# Mutating a minibinder against ribonuclease P protein

The target is the ribonuclease P protein component from Phaeodactylibacter.

Target sequence: MKPKKKFLKAERLKSRKAIERLFSGKSPSFAQYPVRLIFRESEERGELPVRVTVSVPKRKFPKATDRNRIRRQVREAWRLNKHRLYQKLPSDTAGYDFVLLYVAREPLPFAHIEQSVQIMIRRFLKKQRPANPSA

Starting binder sequence: GEKEAKRLFKIFVNFLKIMAKKSPKYADLYKELSSLYEKKDYKKMLKVIEKSDNEYAQLFLDLFKDEINKALQ

In silico complex, binder last:
Amino acid sequence: MKPKKKFLKAERLKSRKAIERLFSGKSPSFAQYPVRLIFRESEERGELPVRVTVSVPKRKFPKATDRNRIRRQVREAWRLNKHRLYQKLPSDTAGYDFVLLYVAREPLPFAHIEQSVQIMIRRFLKKQRPANPSA
Amino acid sequence: GEKEAKRLFKIFVNFLKIMAKKSPKYADLYKELSSLYEKKDYKKMLKVIEKSDNEYAQLFLDLFKDEINKALQ
Repeated sequence: MKPKKKFLKAERLKSRKAIERLFSGKSPSFAQYPVRLIFRESEERGELPVRVTVSVPKRKFPKATDRNRIRRQVREAWRLNKHRLYQKLPSDTAGYDFVLLYVAREPLPFAHIEQSVQIMIRRFLKKQRPANPSA
Repeated sequence: GEKEAKRLFKIFVNFLKIMAKKSPKYADLYKELSSLYEKKDYKKMLKVIEKSDNEYAQLFLDLFKDEINKALQ
């Protein structure tokens, strides 16, 4: 039996202040279709290094069942791959607040969503490491 | 109360002001919502945001719609 890769309650981005900071105009973002990552360094470290929310637009997906299915797919993709990020974040520094925004106009297969989340994590880690021409 | 809705809408209007300087796709939404904010027409602001194709407008709804609805009750 393999350990469960849970999307823990502590990993959910719920802080009102942290969510409001995402709208400062100073939170970096990049697209990795079908998602866009919006992120900011947390002001305080929670129990886990990253707090995440997933958003699926009601305007493009008016049925709640469709939105819930897509949220579950994106959360599952994060749940299966978050260890790739957690292995690289220092345990004693501020963490990150993430929004995973679904930007496709249609539902997509899970394999496409998971591949995008894997690439997104890799691109995020590259952005956090300064250029190091000698080492 | 209405003070909480005003605060949240101000955050989004200020965000759009910044983004409109970066990209013209935010300019029309910024102008419309800024005008409604000055009129304190928060219910119409919510309707405009609900209809918007803008990704951040839809994100704002997902994050804050329940609190705004409660505040405008």

All structures and binding effects here are model predictions, and experiments might show something different.

## Round 1: Asp53 to Met, Lys65 to Phe

The binder's loop residue Asp53 forms a salt bridge with target Arg59, while Lys65, in helix 4, lies near the like-charged target Lys58. How is binding expected to change?

Result: Likely much impaired, with no reliable pose. Losing the salt bridge may outweigh any relief from repulsion. The starting design remains the parent sequence, which only an improvement replaces.

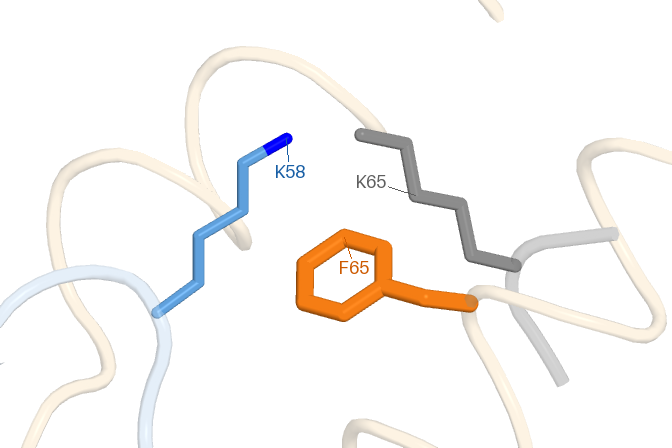
Lys65 to Phe near target Lys58, overlaid on the earlier pose, with the old side chain gray, the new orange and target residues blue. In every panel, a dashed line is a polar contact in that particular model; the description keeps to bonds found in a majority of the models.

## Round 2: Ile18 to Val, Asp62 to His, Leu63 to Arg

Ile18, in helix 1, rests on target Gly25. In helix 4, Asp62 bonds with target Ser55 and Arg71, and Leu63 covers target Ile19 and Phe23. What's the verdict?

Result: Strongly unfavourable for predicted binding, and the binder cannot be placed confidently. Removing an acid and putting a positive charge against a hydrophobic patch could both hurt.

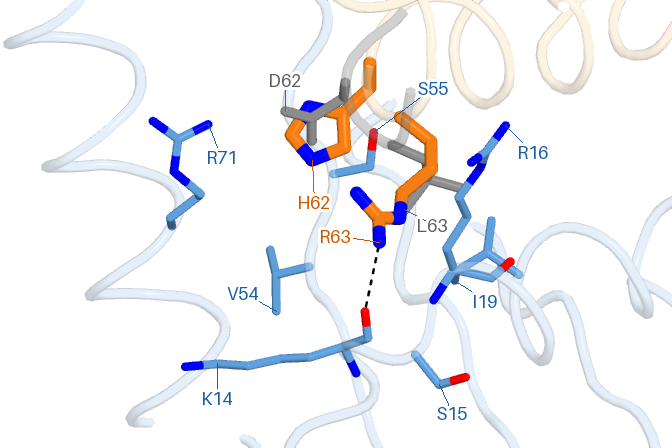
Leu63 to Arg and Asp62 to His, with target Arg16, Ile19, Ser55 and Arg71.

## Round 3: Gln58 to Ser, Phe64 to His

In helix 4, Gln58 lies against target Pro57 and Arg59, hydrogen bonding to the latter's backbone. Phe64 contacts target Arg16, Ile19, Glu20 and Phe23. Does this variant improve binding?

Result: No, a large predicted regression, with the pose uncertain. Serine probably lacks glutamine's reach, and histidine may be too polar here.

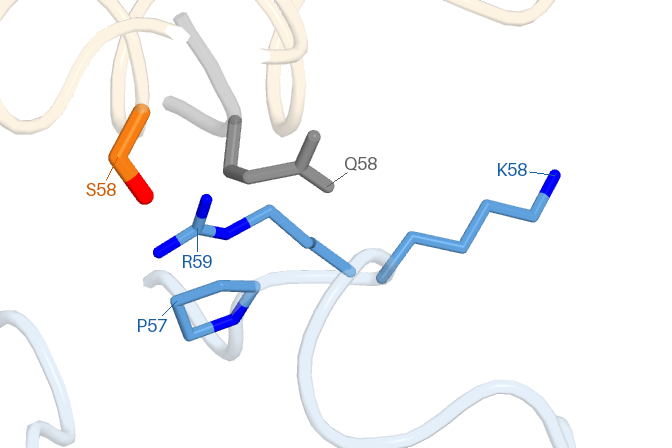
Gln58 to Ser, with target Pro57, Lys58 and Arg59.

## Round 4: Tyr37 to Phe, Glu67 to Pro

Tyr37, in helix 2, has no lasting target contact; Glu67, in helix 4, forms a salt bridge with target Arg16. What outcome is expected?

Result: Likely comparable to the parent sequence. Pro67 still touches Arg16, and the salt bridge appears dispensable.

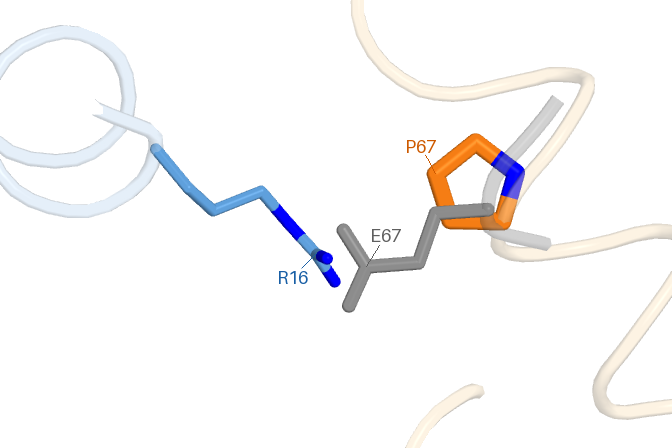
Glu67 to Pro beside target Arg16.

## Round 5: Ile49 to Met, Glu67 to Asp

Ile49, in helix 3, makes no steady contact with the target, and Glu67 pairs with target Arg16. What's the verdict?

Result: Favourable: predicted binding improves, and this becomes the parent sequence. Met49 stays off the interface and the shorter Asp67 only grazes Arg16, so the contacts don't explain the gain.

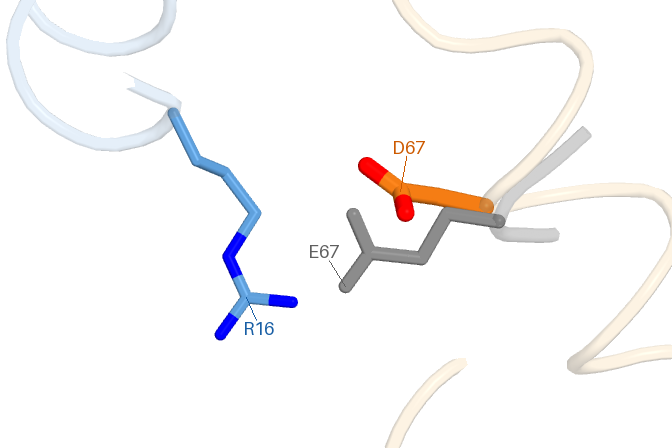
Glu67 to Asp beside target Arg16.

## Round 6: Glu50 to Lys, Lys51 to Asn, Asp67 to Glu

In helix 3, Glu50 brushes target Arg59 and the backbone of Lys51 hydrogen bonds to it. Asp67 grazes target Arg16. Is this an improvement?

Result: Yes, a predicted improvement, and all three mutations carry forward. Positions 50 and 51 keep their contacts, and Glu67 restores the Arg16 salt bridge. Binder Lys65 no longer sits near target Lys58, though Gln58 loses its hydrogen bond and Leu63 leaves target Phe23. No single mutation can be credited.

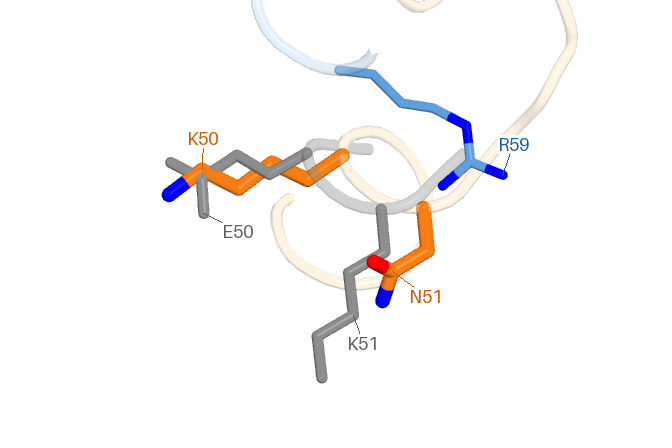
Lys51 to Asn and Glu50 to Lys, with target Arg59.

## Round 7: Leu63 to Tyr, Phe64 to Tyr

Both helix 4 residues touch target Ile19, and Phe64 also reaches target Glu20 and Phe23. How should binding compare with the parent sequence?

Result: Likely much impaired. Tyr63 hydrogen bonds to target Thr53 and Tyr64 to the target Arg16 backbone, but Tyr64 leaves Glu20 and Phe23, and binder Asp62 loses its salt bridge with target Arg71. The larger, more polar side chains may unseat the helix.

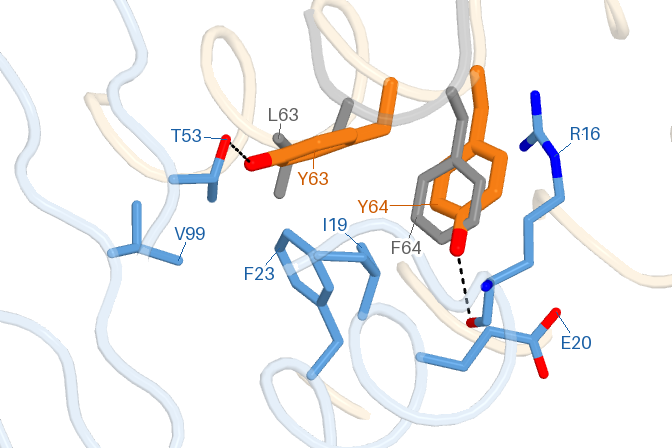
Phe64 to Tyr and Leu63 to Tyr, with target Arg16, Ile19, Phe23 and Thr53.

## Round 8: Arg7 to Ser, Phe12 to Leu, Asp53 to Asn

In helix 1, Arg7 pairs with target Glu20 and Phe12 meets target Phe23. Asp53 pairs with target Arg59. What's the verdict?

Result: Unfavourable, with weaker predicted binding. Leu12 keeps its contact, but Ser7 only skims target Arg16 and Asn53 offers Arg59 just a hydrogen bond. The lost charge pairing is a plausible cause.

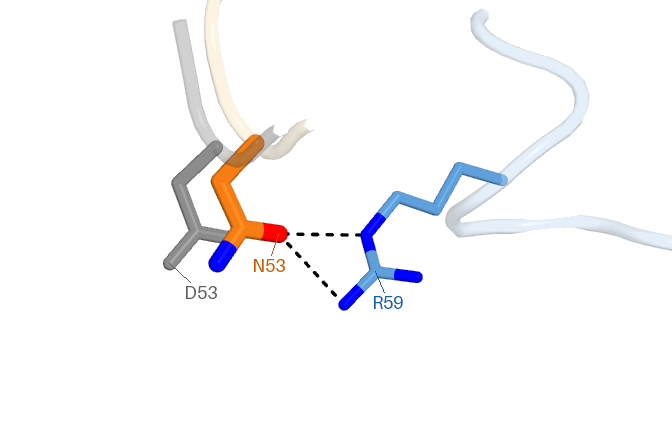
Asp53 to Asn beside target Arg59.

## Round 9: Phe12 to Arg, Tyr56 to Trp, Phe60 to Asn

Phe12 and helix 4's Tyr56 and Phe60 surround target Phe23; Tyr56 also touches target Ile38 and hydrogen bonds to target Ser29. Does binding improve?

Result: No, a large predicted regression, with no dependable pose. Charged and polar replacements probably strip Phe23 of its hydrophobic cover.

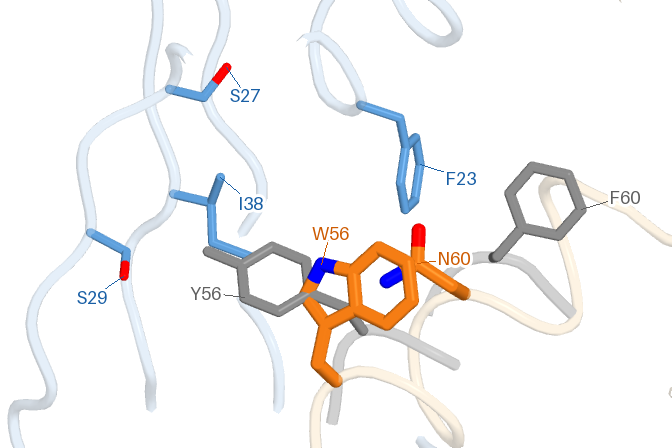
Tyr56 to Trp and Phe60 to Asn, overlaid on the earlier pose, with target Phe23, Ser29 and Ile38.

## Round 10: Lys22 to Leu, Phe64 to Ile

Lys22, in helix 1, hydrogen bonds to the target Gly25 backbone, and Phe64 spans target Ile19, Glu20 and Phe23. What is the expected outcome?

Result: Likely comparable to the parent sequence. Ile64 retains only Ile19, and binder Arg7 loses its salt bridge, but Leu22 and binder Met19 settle against target Lys26. Gains and losses may cancel.

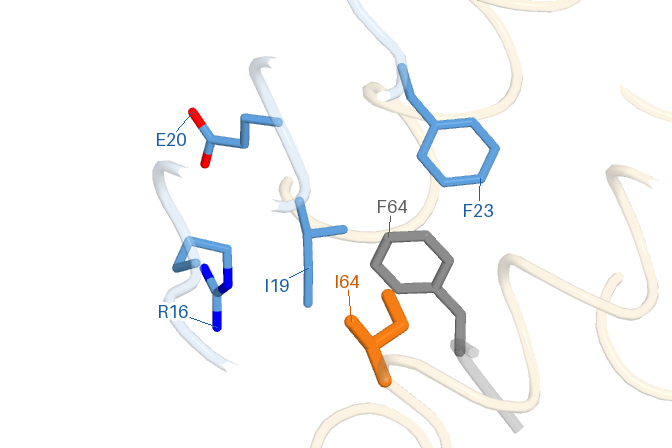
Phe64 to Ile, with target Ile19, Glu20 and Phe23.

## Round 11: Glu55 to Ser, Gln58 to Tyr, Phe60 to His

Along helix 4, Glu55 pairs with target Arg36 and touches target Leu101, Gln58 meets target Pro57 and Arg59, and Phe60 meets target Phe23. What's the verdict?

Result: Strongly unfavourable for predicted binding, with no clear pose. The missing acid, extra bulk at 58 and polarity at 60 could each contribute.

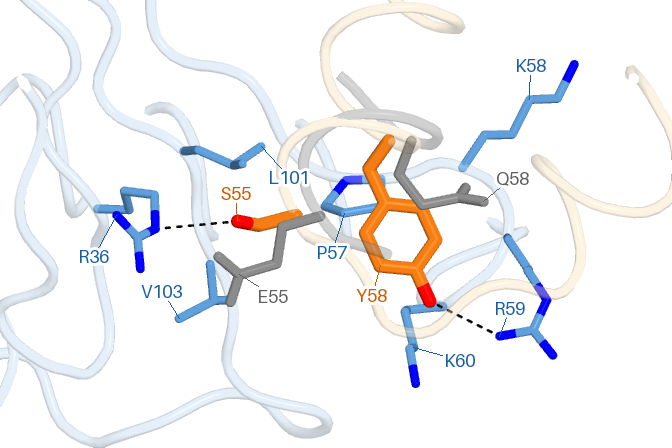
Gln58 to Tyr and Glu55 to Ser, with target Arg36, Pro57, Arg59 and Leu101.

## Round 12: Ile18 to Tyr, Leu63 to His, Glu67 to Gln

Ile18 skims target Ser24 and Gly25, Leu63 rests on target Ile19 and bonds through its backbone to target Arg16, and Glu67 pairs with Arg16. Is this variant better?

Result: No, a predicted regression. Tyr18 finds no steady partner, Gln67 touches Arg16 without a salt bridge, and His63 meets target Ile19 and Thr53 but loses the backbone bond. Binder Phe15 and Lys22 leave Gly25, and Phe64 leaves target Phe23, suggesting a looser fit.

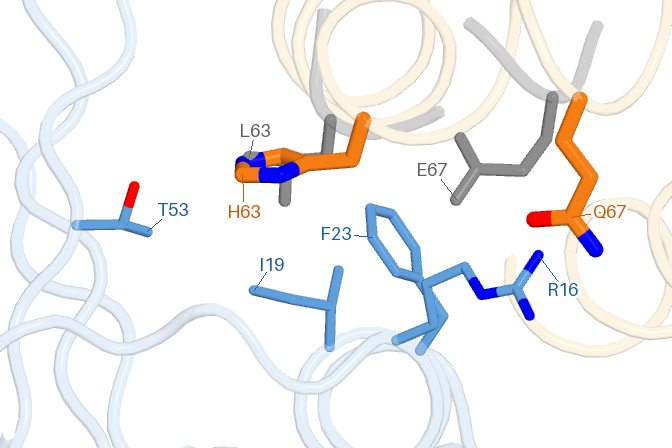
Leu63 to His and Glu67 to Gln, with target Arg16, Ile19 and Thr53.

## Round 13: Lys50 to Glu, Tyr56 to Asp

Lys50 brushes target Arg59, while Tyr56 contacts target Phe23, Ile38 and Ser29. How is binding expected to compare?

Result: Likely improved, and this becomes the parent sequence. Glu50 and Asp56 only graze Arg59 and Phe23 respectively, while binder Met19 gains target Lys26 and Lys22 loses its hydrogen bond. The tyrosine appears unnecessary, and extra negative charge may suit this basic target.

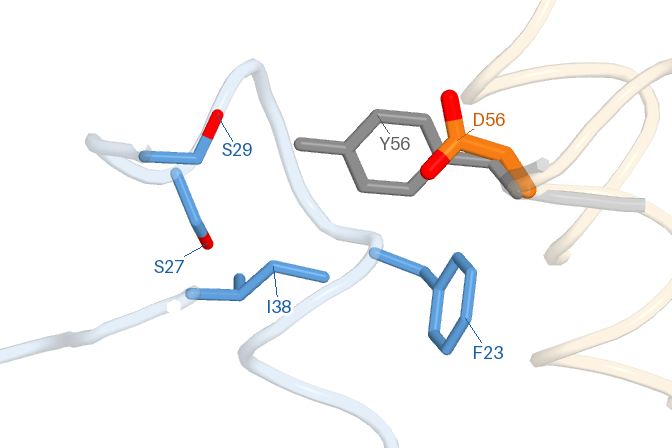
Tyr56 to Asp, with target Phe23, Ser29 and Ile38.

## Round 14: Asn51 to Trp, Asp56 to Val, Gln58 to Trp

Asn51 and Asp56 lightly touch target Arg59 and Phe23 respectively, and Gln58 lies against target Pro57 and Arg59. What's the verdict?

Result: Unfavourable, with much weaker predicted binding. Trp51's backbone bonds to Arg59, Trp58 extends to target Lys60, and Val56 still grazes Phe23. These contacts don't explain the drop; bulky rings or the lost charge might.

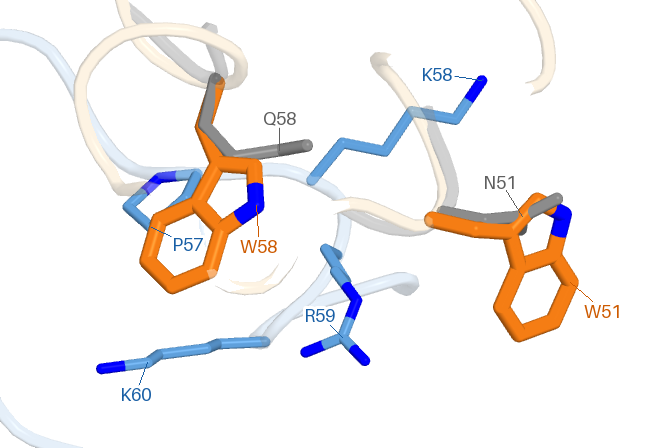
Gln58 to Trp and Asn51 to Trp, with target Pro57, Arg59 and Lys60.

## Round 15: Phe15 to Ile, Ser52 to Thr

Phe15, in helix 1, covers target Phe23 and Gly25, and loop residue Ser52 bonds through its backbone to target Arg59. Does binding improve?

Result: No, a large predicted regression, without a trustworthy pose. Isoleucine may not match the flat ring's coverage, or branched threonine may distort the loop.

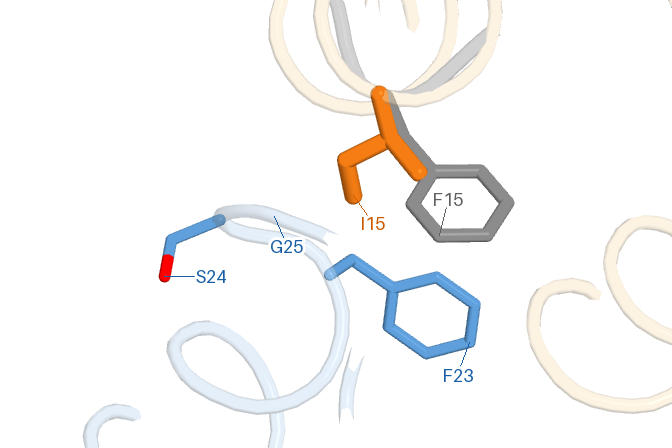
Phe15 to Ile, overlaid on the earlier pose, with target Phe23, Ser24 and Gly25.

## Round 16: Glu50 to Lys, Ala71 to Ser

Glu50 brushes target Arg59, and Ala71, in helix 4, has no stable target contact. What outcome is expected?

Result: Likely impaired. Neither position changes its contacts. Elsewhere, binder Asp56 gains a salt bridge with target Arg36, but Phe15 and Met19 lose contact with target Gly25 and Lys26. Added positive charge could matter, but Lys50 was also part of round 6's gain, so the cause is uncertain.

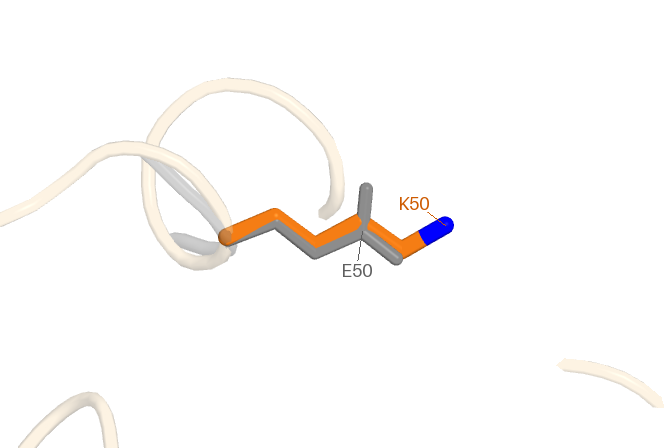
Glu50 to Lys, with no target residue near enough to draw.

## Round 17: Lys25 to Glu, Asn51 to Glu

Binder Lys25, in helix 2, is off the interface, and Asn51 skims target Arg59. What's the verdict?

Result: Neutral, with predicted binding about unchanged. Glu25 finds no partner, and Glu51 takes over binder Ser52's backbone bond to Arg59. Negative charge apparently doesn't help everywhere.

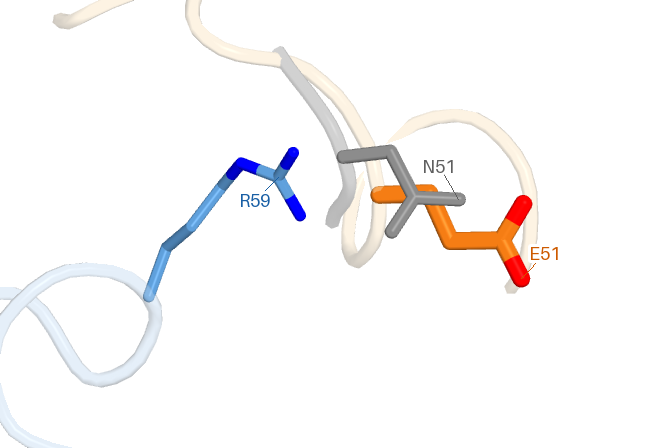
Asn51 to Glu beside target Arg59.

## Round 18: Arg7 to Gln, Glu55 to Asp, Gln58 to His

Arg7 and Glu55 pair with target Glu20 and Arg36 respectively, and Gln58 meets target Pro57 and Arg59. Is this an improvement?

Result: No, a large predicted regression. His58 keeps its contacts, but Gln7 disengages, Asp55 switches to target Lys60, and binder Glu67 loses its salt bridge. Aspartate may be too short to reach Arg36.

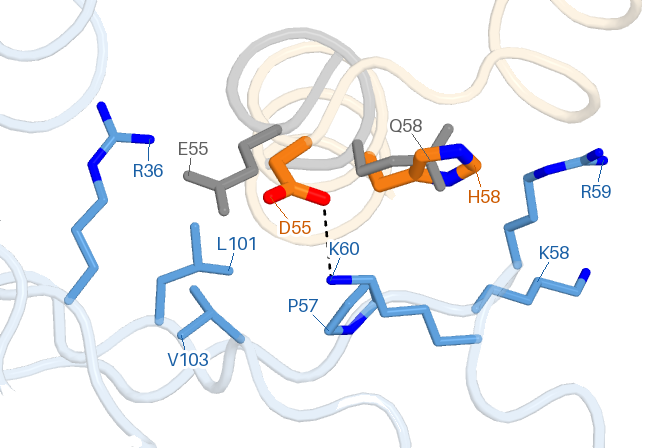
Gln58 to His and Glu55 to Asp, with target Arg36, Pro57, Arg59 and Lys60.

## Round 19: Lys22 to Leu, Asp53 to Glu, Leu59 to Ile

Lys22 grazes target Lys26, Asp53 pairs with target Arg59, and Leu59, in helix 4, sits on target Phe23 and Val99. How should binding compare?

Result: Likely comparable, so the parent sequence stays. Leu22 leans on Lys26, Glu53 keeps the salt bridge, and Ile59 holds Phe23 while trading Val99 for target Leu101. Similar chemistry at 53 and 59 probably preserves the fit.

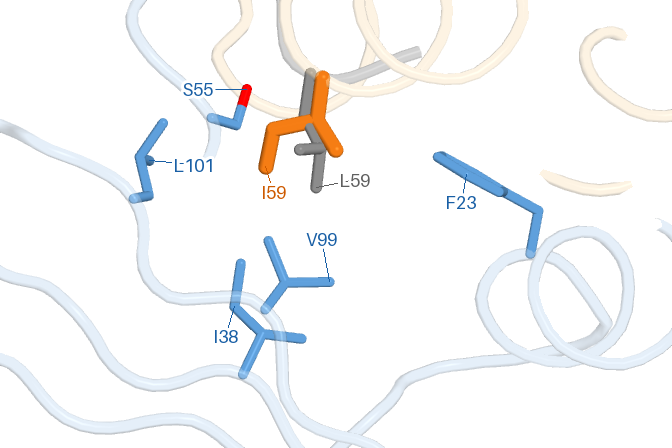
Leu59 to Ile, with target Phe23, Val99 and Leu101.

## What does this target want from a binder?

The best design comes from round 13 and is predicted, with a confident interface, to bind far better than the start. Its net mutations are Ile49 to Met, Lys51 to Asn and Tyr56 to Asp.

Final binder sequence: GEKEAKRLFKIFVNFLKIMAKKSPKYADLYKELSSLYEKKDYKKMLKVMENSDNEDAQLFLDLFKDEINKALQ

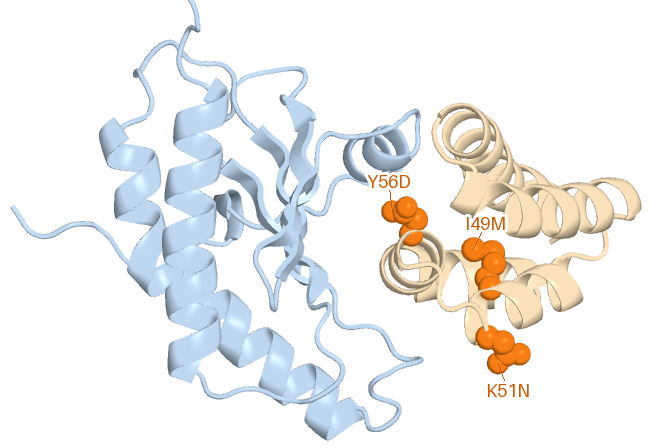
The final complex, with the target pale blue, the binder pale orange and changed side chains as orange spheres.

The predictions favor hydrophobic cover over target Phe23 and Ile19, supplied by binder Phe12, Phe15, Leu59, Phe60, Leu63 and Phe64. Isoleucine appears tolerated at 59 and 64.

Around that core, they favor acids facing the target's arginines: Asp or Glu at 53 for Arg59, Glu55 for Arg36 and Asp62 for Arg71. Glu67, facing target Arg16, seems more replaceable. Binder Arg7 complements target Glu20, Gln58 suits target Pro57 and Arg59, and position 56 needs no ring.

The predictions argue against polar or charged residues in the core, removing the acids at 53, 55 or 62, and replacing Gln58. Because every round combined mutations, these preferences for individual positions remain inferences.